# Antibody substitutions against a Veillonellaceae phage tail assembly chaperone

Target sequence: MEQSLSGFMREDFLKKEVVTYIASKKFKDEQGEPISWEIQVLSNKEVQKIIDRNTKLSPMNGAVKQYKKELNSERVYLEMALKAIIYPNLNDEQLQRFYGTIGAEDTLKAMLNPGELTDLMLAVQEACGYNVGMKEEIKHVKNC

Starting antibody Fv, numbered sequentially along each chain: VH: EVKLQESGPSLVKPSQTLSLTCSVTGDSRRIYVWSWIRQFPGNRLEYMGFVSISGDTLYNPSLKSRISITRDTSKNQYYLDLNSVTTEDTAVYYCANQRPTYWGQGTTVTVSS VL: DIELTQSPATLSVTPGNSVSISCRASQSLELMFGYHLLFWYQQKSHESPRLLIKYATTLLSGIPSRFSGSGSGTDFTLSINSVETEDLAVYFCQQGLEFLRTFGGGTKLEIK

The predicted pose of the binder on its target:
Amino acid sequence: MEQSLSGFMREDFLKKEVVTYIASKKFKDEQGEPISWEIQVLSNKEVQKIIDRNTKLSPMNGAVKQYKKELNSERVYLEMALKAIIYPNLNDEQLQRFYGTIGAEDTLKAMLNPGELTDLMLAVQEACGYNVGMKEEIKHVKNC
Amino acid sequence: EVKLQESGPSLVKPSQTLSLTCSVTGDSRRIYVWSWIRQFPGNRLEYMGFVSISGDTLYNPSLKSRISITRDTSKNQYYLDLNSVTTEDTAVYYCANQRPTYWGQGTTVTVSS
Amino acid sequence: DIELTQSPATLSVTPGNSVSISCRASQSLELMFGYHLLFWYQQKSHESPRLLIKYATTLLSGIPSRFSGSGSGTDFTLSINSVETEDLAVYFCQQGLEFLRTFGGGTKLEIK
């Protein structure tokens, strides 16, 4: 047992990539510059959990004991975005009180118009390399 | 503001590897997909593929095992390698981001003996 | 992959007249909220493409208001009202629904 696994076990391998992203130009800092949001790249495990809870079995028309998986793609896009946003903290009670909302989803929808929200959801998909709404296969390539 | 700039040879011989570099300046943290697009004589655009910040790649099936897209985050650069070129690979090559919304200015590559 | 069929291939127009360019997708480009992942680009001679319209209808900041986009599902249109000589370019549609982006074949707008 002399082969070391240390080359596979650096602490930085557990860190998620974080992307800065301007979700809306209306949110400005004290210098008048648009505030960058911080968006983390989700792990394969996190994405799979979101997919699994938004997938259900449905009977095929006229087919006995035949089922198909139905994926709620819009829900997966939204849940991935909610999980990926680390700044602003959408679960912050002061932020939610300001928008008069309960929970991260309602807060996000109050902060962004539909176009901005769509753009953000697509950005999360692109950053994660995962297109839930399309049956694309993407090879995972590690550059370690 | 983000700027993308292609560099590399303008002439490549058939059967050789075309290697291009994209240099990214400005706020590069807003780029999370690094892609290559080419434009043939006659204006047709072809999306060649990308590498994402997660390390995933997607390559156009028409290019299959001939294409490789890689990045060097320490240099703010990413690269296109296209193997075994033919005269049909003569095009203007653009580096671009995820949508794309940012494009480089393009570099003309001619494949000729 | 998603094929985009763009027509016509060439338009010739007198300045001040209006034109329409068609883009047809092989499948619906709708994602959610009525947004369609269809984009329009302008490419002038010796330049890289410039994004004019995102999500089929949303005009980008700094683009003249004579440009507009319309359509839904699989059928989309770029309209240029009162064409100006500076609009001489090739126009492309592009789909953003699949990660493998695809482009229409382009429409060359010529000024008489």
């Amino acid at each position: 047992m002399e082969q070391s696994l240390s080359g596979f076990m650096r602490e930085d391998f557990l860190k998620k990539e974080v992307v800065t992203y301007i979700a809306s130009k209306k949110f400005k800092d004290e210098q008048g510059e648009p505030i960058s949001w911080e968006i983390q790249v989700l792990s394969n495990k996190e994405v799979q959990k979101i997919i699994d809870r938004n997938t259900k079995l449905s009977p095929m028309n006229g087919a006995v004991k035949q089922y198909k998986k139905e994926l709620n793609s819009e829900r997966v896009y939204l849940e991935m975005a909610l999980k990926a946003i680390i700044y602003p903290n959408l679960n912050d009670e002061q932020l939610q009180r300001f928008y008069g909302t309960i929970g991260a989803e309602d807060t996000l929808k109050a902060m962004l118009n539909p176009g901005e929200l769509t753009d953000l959801m697509l950005a999360v998909q692109e950053a994660c390399g995962y297109n839930v709404g399309m049956k694309e296969e993407i090879k995972h390539v590690k550059n370690c | 503001e983000v700027k993308l700039q292609e560099s590399g040879p303008s002439l490549v011989k058939p059967s050789q590897t075309l290697s291009l570099t994209c240099s990214v300046t400005g706020d590069s943290r807003r780029i999370y997909v690094w892609s290559w697009i080419r434009q043939f004589p006659g204006n047709r655009l072809e999306y060649m593929g990308f590498v994402s910040i997660s390390g995933d790649t997607l390559y156009n099936p028409s290019l299959k095992s001939r294409i490789s897209i890689t990045r060097d985050t320490s240099k703010n650069q990413y690269y296109l390698d296209l193997n075994s070129v033919t005269t049909e690979d003569t095009a203007v090559y653009y580096c671009a981001n995820q949508r794309p919304t940012y494009w480089g200015q393009g570099t003309t590559v001619t494949v000729s003996s | 992959d998603i094929e985009l069929t763009q027509s016509p291939a060439t338009l010739s127009v007198t300045p001040g007249n209006s034109v329409s360019i068609s883009c047809r997708a092989s499948q619906s480009l709708e994602l959610m909220f009525g947004y369609h992942l269809l984009f329009w680009y302008q490419q002038k001679s010796h330049e890289s493409p410039r994004l004019l319209i995102k999500y089929a209808t949303t005009l980008l900041s700094g683009i003249p208001s004579r440009f507009s986009g319309s359509g839904s599902g699989t059928d989309f249109t770029l309209s240029i009202n009162s064409v100006e000589t500076e609009d001489l370019a090739v126009y492309f549609c592009q789909q953003g629904l699949e990660f493998l982006r695809t482009f229409g074949g382009g429409t060359k707008l010529e000024i008489k």

All structures and outcomes here are computed predictions, and none has been confirmed by experiment.

## The heavy and light loops around the target helices

Q: Trial 1 puts heavy Y32N and light Y55S/L97N into the starting design. What follows?

A: The modelled interface deteriorates sharply, and the antibody cannot be placed reliably. Heavy Y32 originally rests against target V19, A123, E126 and A127, light Y55 hydrogen-bonds to target D119, and light L97 touches target M134. Smaller polar residues probably cover these surfaces poorly. The starting design remains the template, meaning the best design so far.

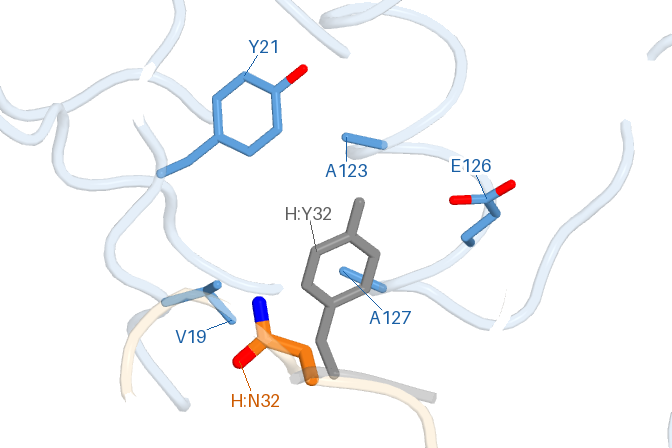
Heavy Y32N overlaid on the earlier pose, with the old side chain gray, the new one orange and target residues, including V19 and E126, blue. Throughout, dashed lines are the polar contacts of just the one model drawn; the description keeps to bonds found in a majority of the models.

Q: What does trial 2 do with heavy R30K and light L31I?

A: The modelled interface is essentially unchanged, so the template stays. Heavy K30 keeps its charge but only grazes target I22, while light I31 holds target Y77 and releases L122.

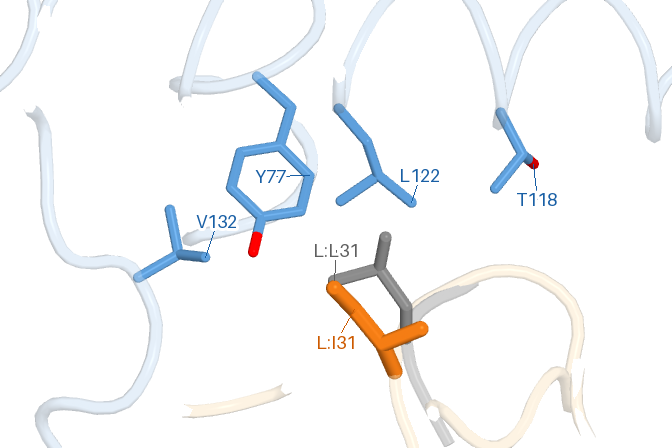
Light L31I beside target Y77 and L122.

Q: How does trial 3, heavy S54N with light L31F, fare?

A: It is expected to be a stronger binder and becomes the template. Light F31 lies against target Y77 and T118, whereas leucine meets Y77 and L122. Heavy N54 loses serine's hydrogen bond to the target C128 backbone, so the added ring is the likelier, though unproven, source of the gain.

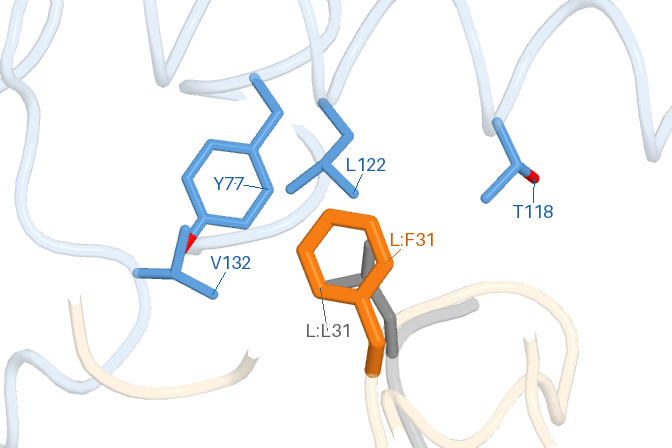
Light L31F near target Y77 and T118.

Q: Trial 4 combines heavy Y32R/R99A with light F33L. What is the result?

A: The variant is expected to be a much weaker binder, with no dependable pose. It removes the heavy Y32 ring from target V19 and A127, the light F33 ring from target L117, and the heavy R99 salt bridge to target E126. Any of these could matter.

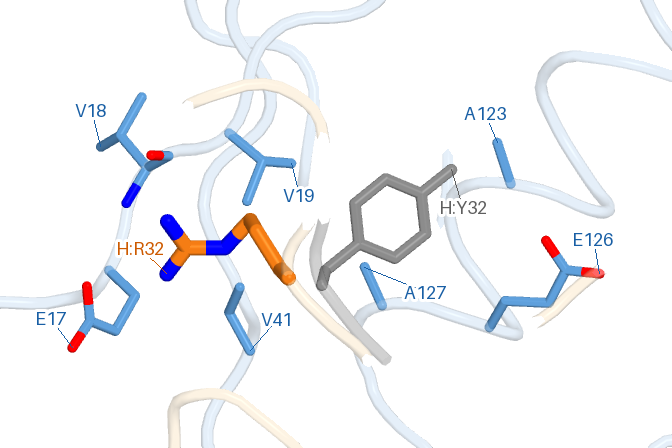
Heavy Y32R overlaid on the earlier pose near target V19, E126 and A127.

## Target E126 and the flanking surfaces

Q: What comes of heavy N54R/R99Q and light M32V/Y35F in trial 5?

A: The modelled interface deteriorates. Heavy R54 adds hydrogen bonds to target L42, N44 and C128, but heavy Q99 cannot keep the salt bridge to target E126, which may outweigh them. Light V32 also leaves target Y77, and light F35 lacks the hydroxyl that bonds to target G115.

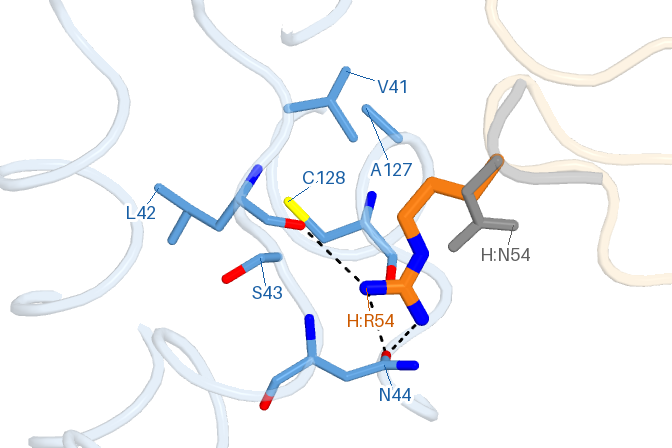
Heavy N54R beside target L42, N44 and C128.

Q: Trial 6 makes heavy Q98H/R99L. How does it compare?

A: It is expected to be a weaker binder. Heavy H98 gains a hydrogen bond to target E126, while heavy L99 loses the salt bridge there and the packing against target L122. A hydrogen bond seems a poor replacement for a positive charge beside this glutamate.

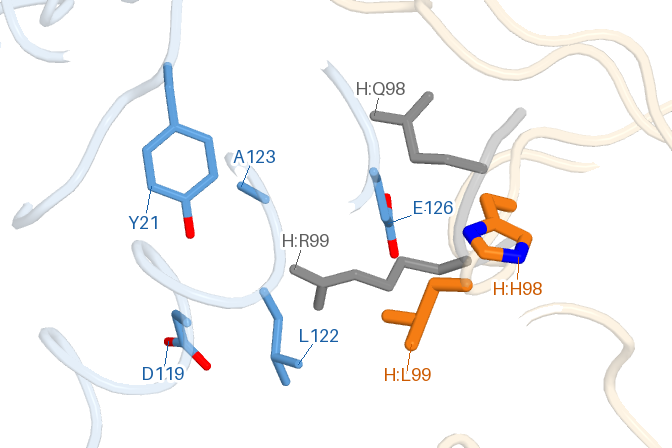
Heavy Q98H/R99L facing target L122 and E126.

Q: What happens in trial 7, with heavy R29T and light F31I?

A: The modelled interface deteriorates. Heavy T29 preserves the backbone pairing with target T20 and adds a hydrogen bond to it. Light I31, however, trades target Y77 and T118 for L122, suggesting that a broad ring fills this site better.

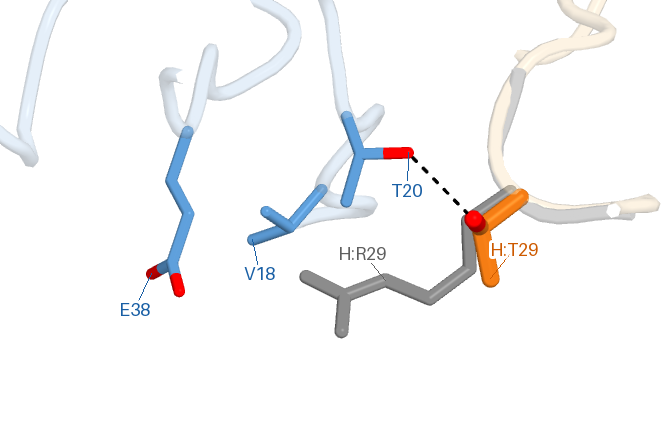
Heavy R29T alongside target V18, T20 and E38.

Q: Trial 8 introduces heavy I53V/R99K and light M32Y/Y55K. What is the effect?

A: The modelled interface holds level, and the template is retained. Heavy K99 keeps the salt bridge to target E126, and heavy V53 still meets target E17 and V41. Light K55 forms a salt bridge with target D119, perhaps offsetting light Y32's withdrawal from target Y77 and M121.

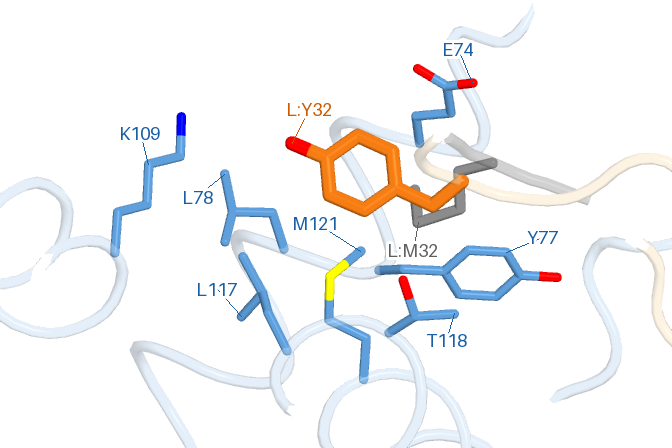
Light M32Y near target E74, Y77 and M121.

## The target strand at V19 and the loop at Y130

Q: How do heavy R30Y/Y32N and light F33H perform in trial 9?

A: The modelled interface deteriorates severely, leaving no trustworthy pose. In the template, heavy R30 hydrogen-bonds to target S36, heavy Y32 covers target V19 and A127, and light F33 contacts target L117. The last two sites are nonpolar and probably suit asparagine and histidine poorly.

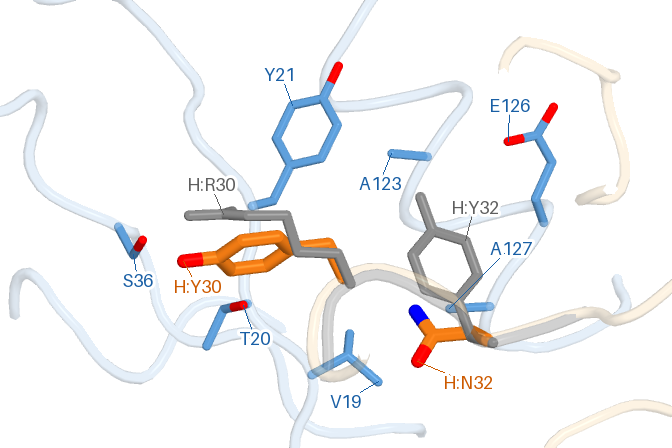
Heavy R30Y/Y32N overlaid on the earlier pose near target V19, S36 and E126.

Q: Trial 10 pairs heavy Y32P with light F99Y. What results?

A: The design is expected to be a weaker binder, and its pose shifts. Heavy P32 only brushes target V19. Light Y99 retains just Y130 from phenylalanine's footprint between target Q125 and N131. Either proline's backbone constraint or the added hydroxyl could cause the movement.

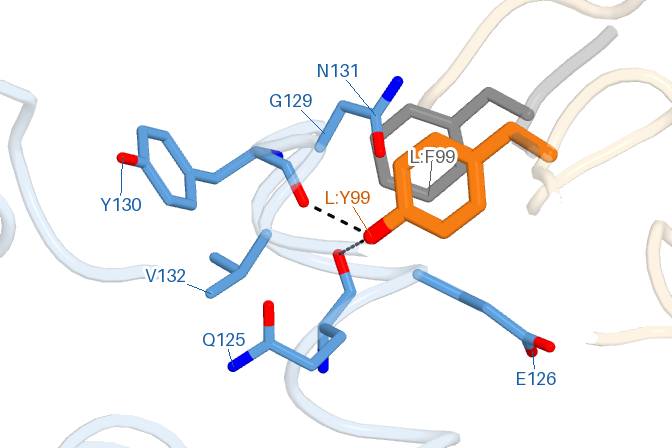
Light F99Y beside target E126, Y130 and N131.

Q: Where does trial 11 land with heavy R29T/Y32W and light Y35S/L97E?

A: It is expected to bind about as well as the template, which stays. Heavy W32 keeps tyrosine's contacts and adds target Y21 and A123, so another large aromatic appears acceptable. Heavy T29 and the light E97 backbone gain hydrogen bonds to target T20 and K135, respectively. Light S35 loses target G115, possibly cancelling those gains.

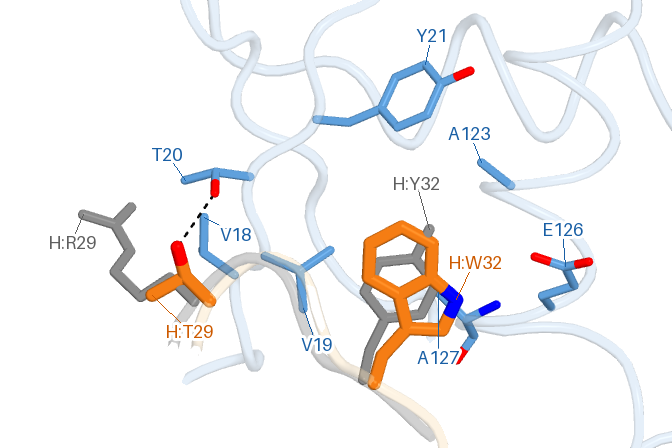
Heavy R29T/Y32W near target V19, T20, Y21 and A123.

Q: Trial 12 makes heavy R29Q/V33Y and light F99E. What follows?

A: This is expected to be a far weaker binder, and its placement is uncertain. Light F99 packs against target E126 and Y130, so glutamate there plausibly brings charge repulsion as well as lost packing. The heavy substitutions, near target T20 and E126, may also contribute.

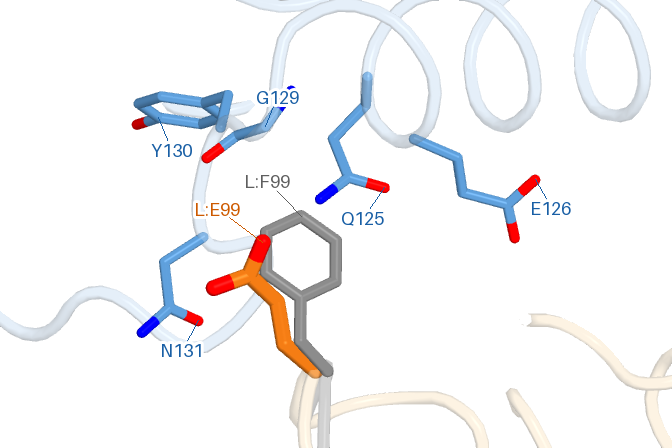
Light F99E overlaid on the earlier pose near target E126 and Y130.

Q: What do heavy S52N/I53V and light M32V/F99L produce in trial 13?

A: The modelled interface improves, making this the template. Light L99 keeps most of phenylalanine's packing and gains a backbone hydrogen bond to target N131. Light V32 adds target T118 to methionine's contacts. Heavy N52 merely skims the target, and heavy V53 keeps isoleucine's partners. Compact nonpolar side chains may seat the light loops better, though no substitution is tested alone.

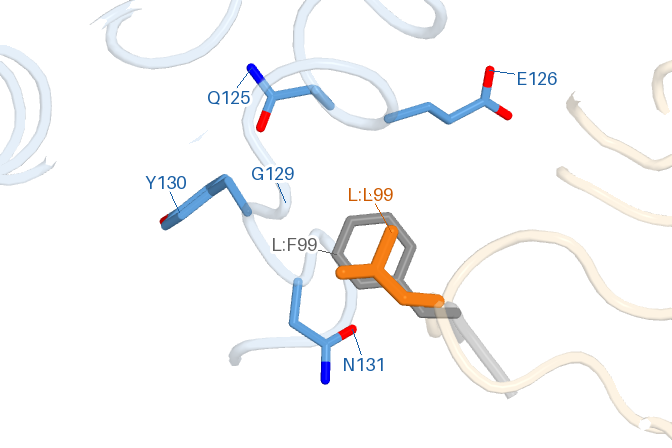
Light F99L beside target G129, Y130 and N131.

## The helical face from target P114 to L122

Q: Trial 14 brings heavy L58Q and light Y35F/Y55F. How does it fare?

A: It is expected to be a stronger binder and replaces the template. Light F35 reaches target P114 and G115 as well as T118. Light F55 gives up a hydrogen bond to target D119 but keeps its packing, and heavy position 58 makes no lasting contact with either residue. This face appears to need the rings more than their hydroxyls.

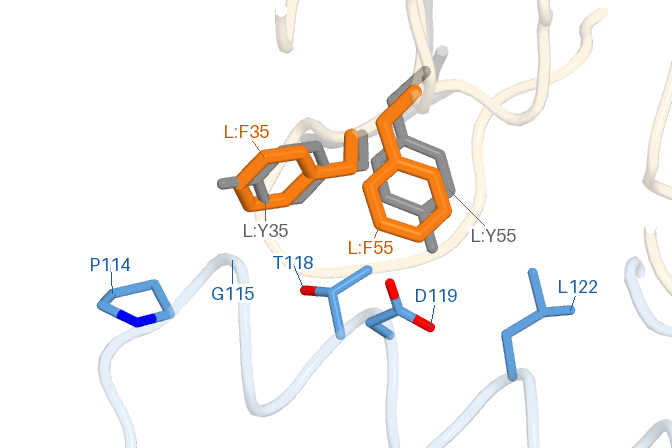
Light Y35F/Y55F along target P114, T118, D119 and L122.

Q: What is the outcome of light F31L/F33L/E98D in trial 15?

A: The modelled interface deteriorates. Light L31 keeps only target Y77, releasing T118, M121, L122 and V132, while light L33 falls away from target E74, L117 and M121. Light D98 gains a hydrogen bond to target N131, apparently too little to replace the aromatic packing.

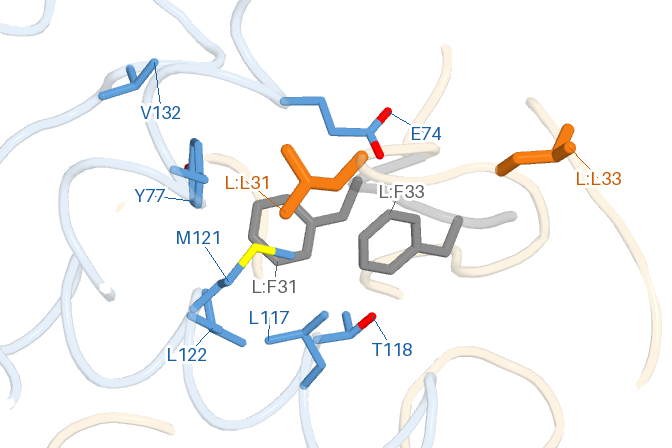
Light F31L/F33L near target Y77, L117 and M121.

Q: Trial 16 uses heavy R29K and light F33R/L37F. What happens?

A: A much weaker binder is expected, with no credible pose. Light R33 would put a charge against nonpolar target L117 and M121, and light F37 might crowd target L122. Heavy K29 also replaces an arginine that pairs with target E38.

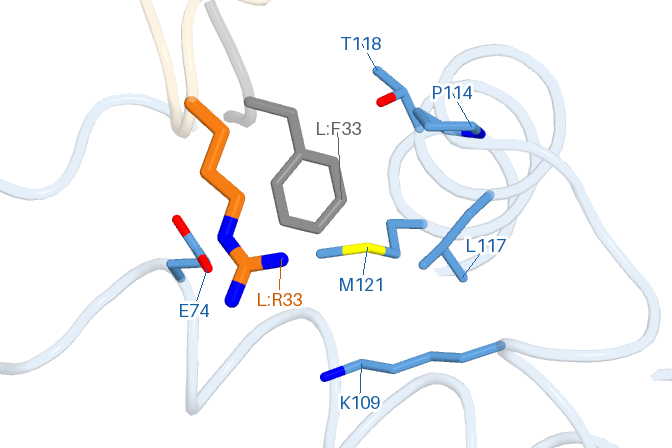
Light F33R overlaid on the earlier pose near target E74, L117 and M121.

Q: How does trial 17, heavy V53P/R99D with light F55P/L97D, compare?

A: The modelled interface deteriorates greatly, and no reliable arrangement emerges. Heavy D99 would face target D119 and E126 with a repelling charge in place of salt bridges. Light D97 replaces nonpolar packing against target V132, and the prolines may distort the loops meeting target V41 and L122.

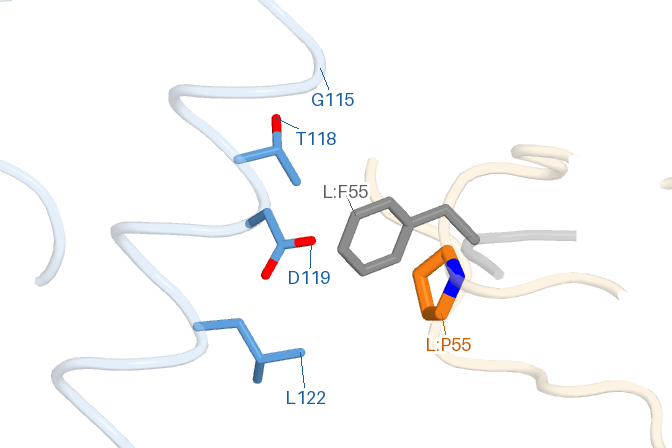
Light F55P overlaid on the earlier pose near target T118, D119 and L122.

## The whole interface

The best design comes from trial 14 and is expected to be a much stronger binder than the start. It carries heavy S52N/I53V/S54N/L58Q and light L31F/M32V/Y35F/Y55F/F99L.

Final sequence: VH: EVKLQESGPSLVKPSQTLSLTCSVTGDSRRIYVWSWIRQFPGNRLEYMGFVNVNGDTQYNPSLKSRISITRDTSKNQYYLDLNSVTTEDTAVYYCANQRPTYWGQGTTVTVSS VL: DIELTQSPATLSVTPGNSVSISCRASQSLEFVFGFHLLFWYQQKSHESPRLLIKFATTLLSGIPSRFSGSGSGTDFTLSINSVETEDLAVYFCQQGLELLRTFGGGTKLEIK

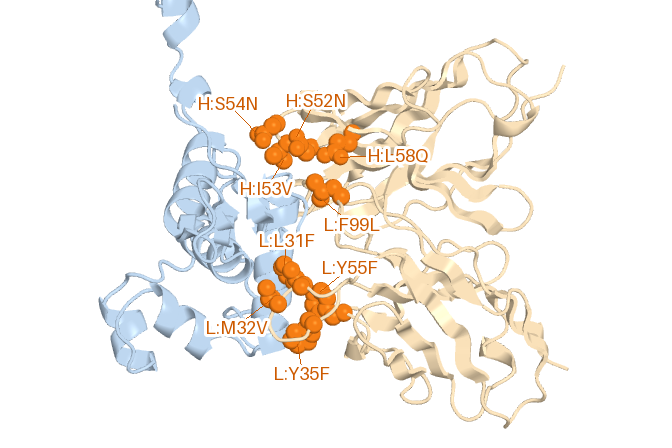
The final complex, with the target pale blue, the binder pale orange and side chains that differ from the start as orange spheres.

Because substitutions come in groups, each positional preference is an inference. The predictions favor a nonpolar surface over target Y77 and the P114 to L122 helix face, with phenylalanine at light 31, 33, 35 and 55, alongside light V32 and L37. They also favor a large aromatic at heavy 32 against target V19 and A127, and leucine at light 99 beside target Y130.

Acidic target D119 and E126 are best matched by positive charge: arginine or lysine at heavy 99, supported in the model by light K54 and R101. The predictions disfavor neutralizing or reversing the charge at heavy 99, placing glutamate at light 99, introducing proline at the loop positions tried, and giving up the large aromatic side chains at heavy 32, light 31 or light 33.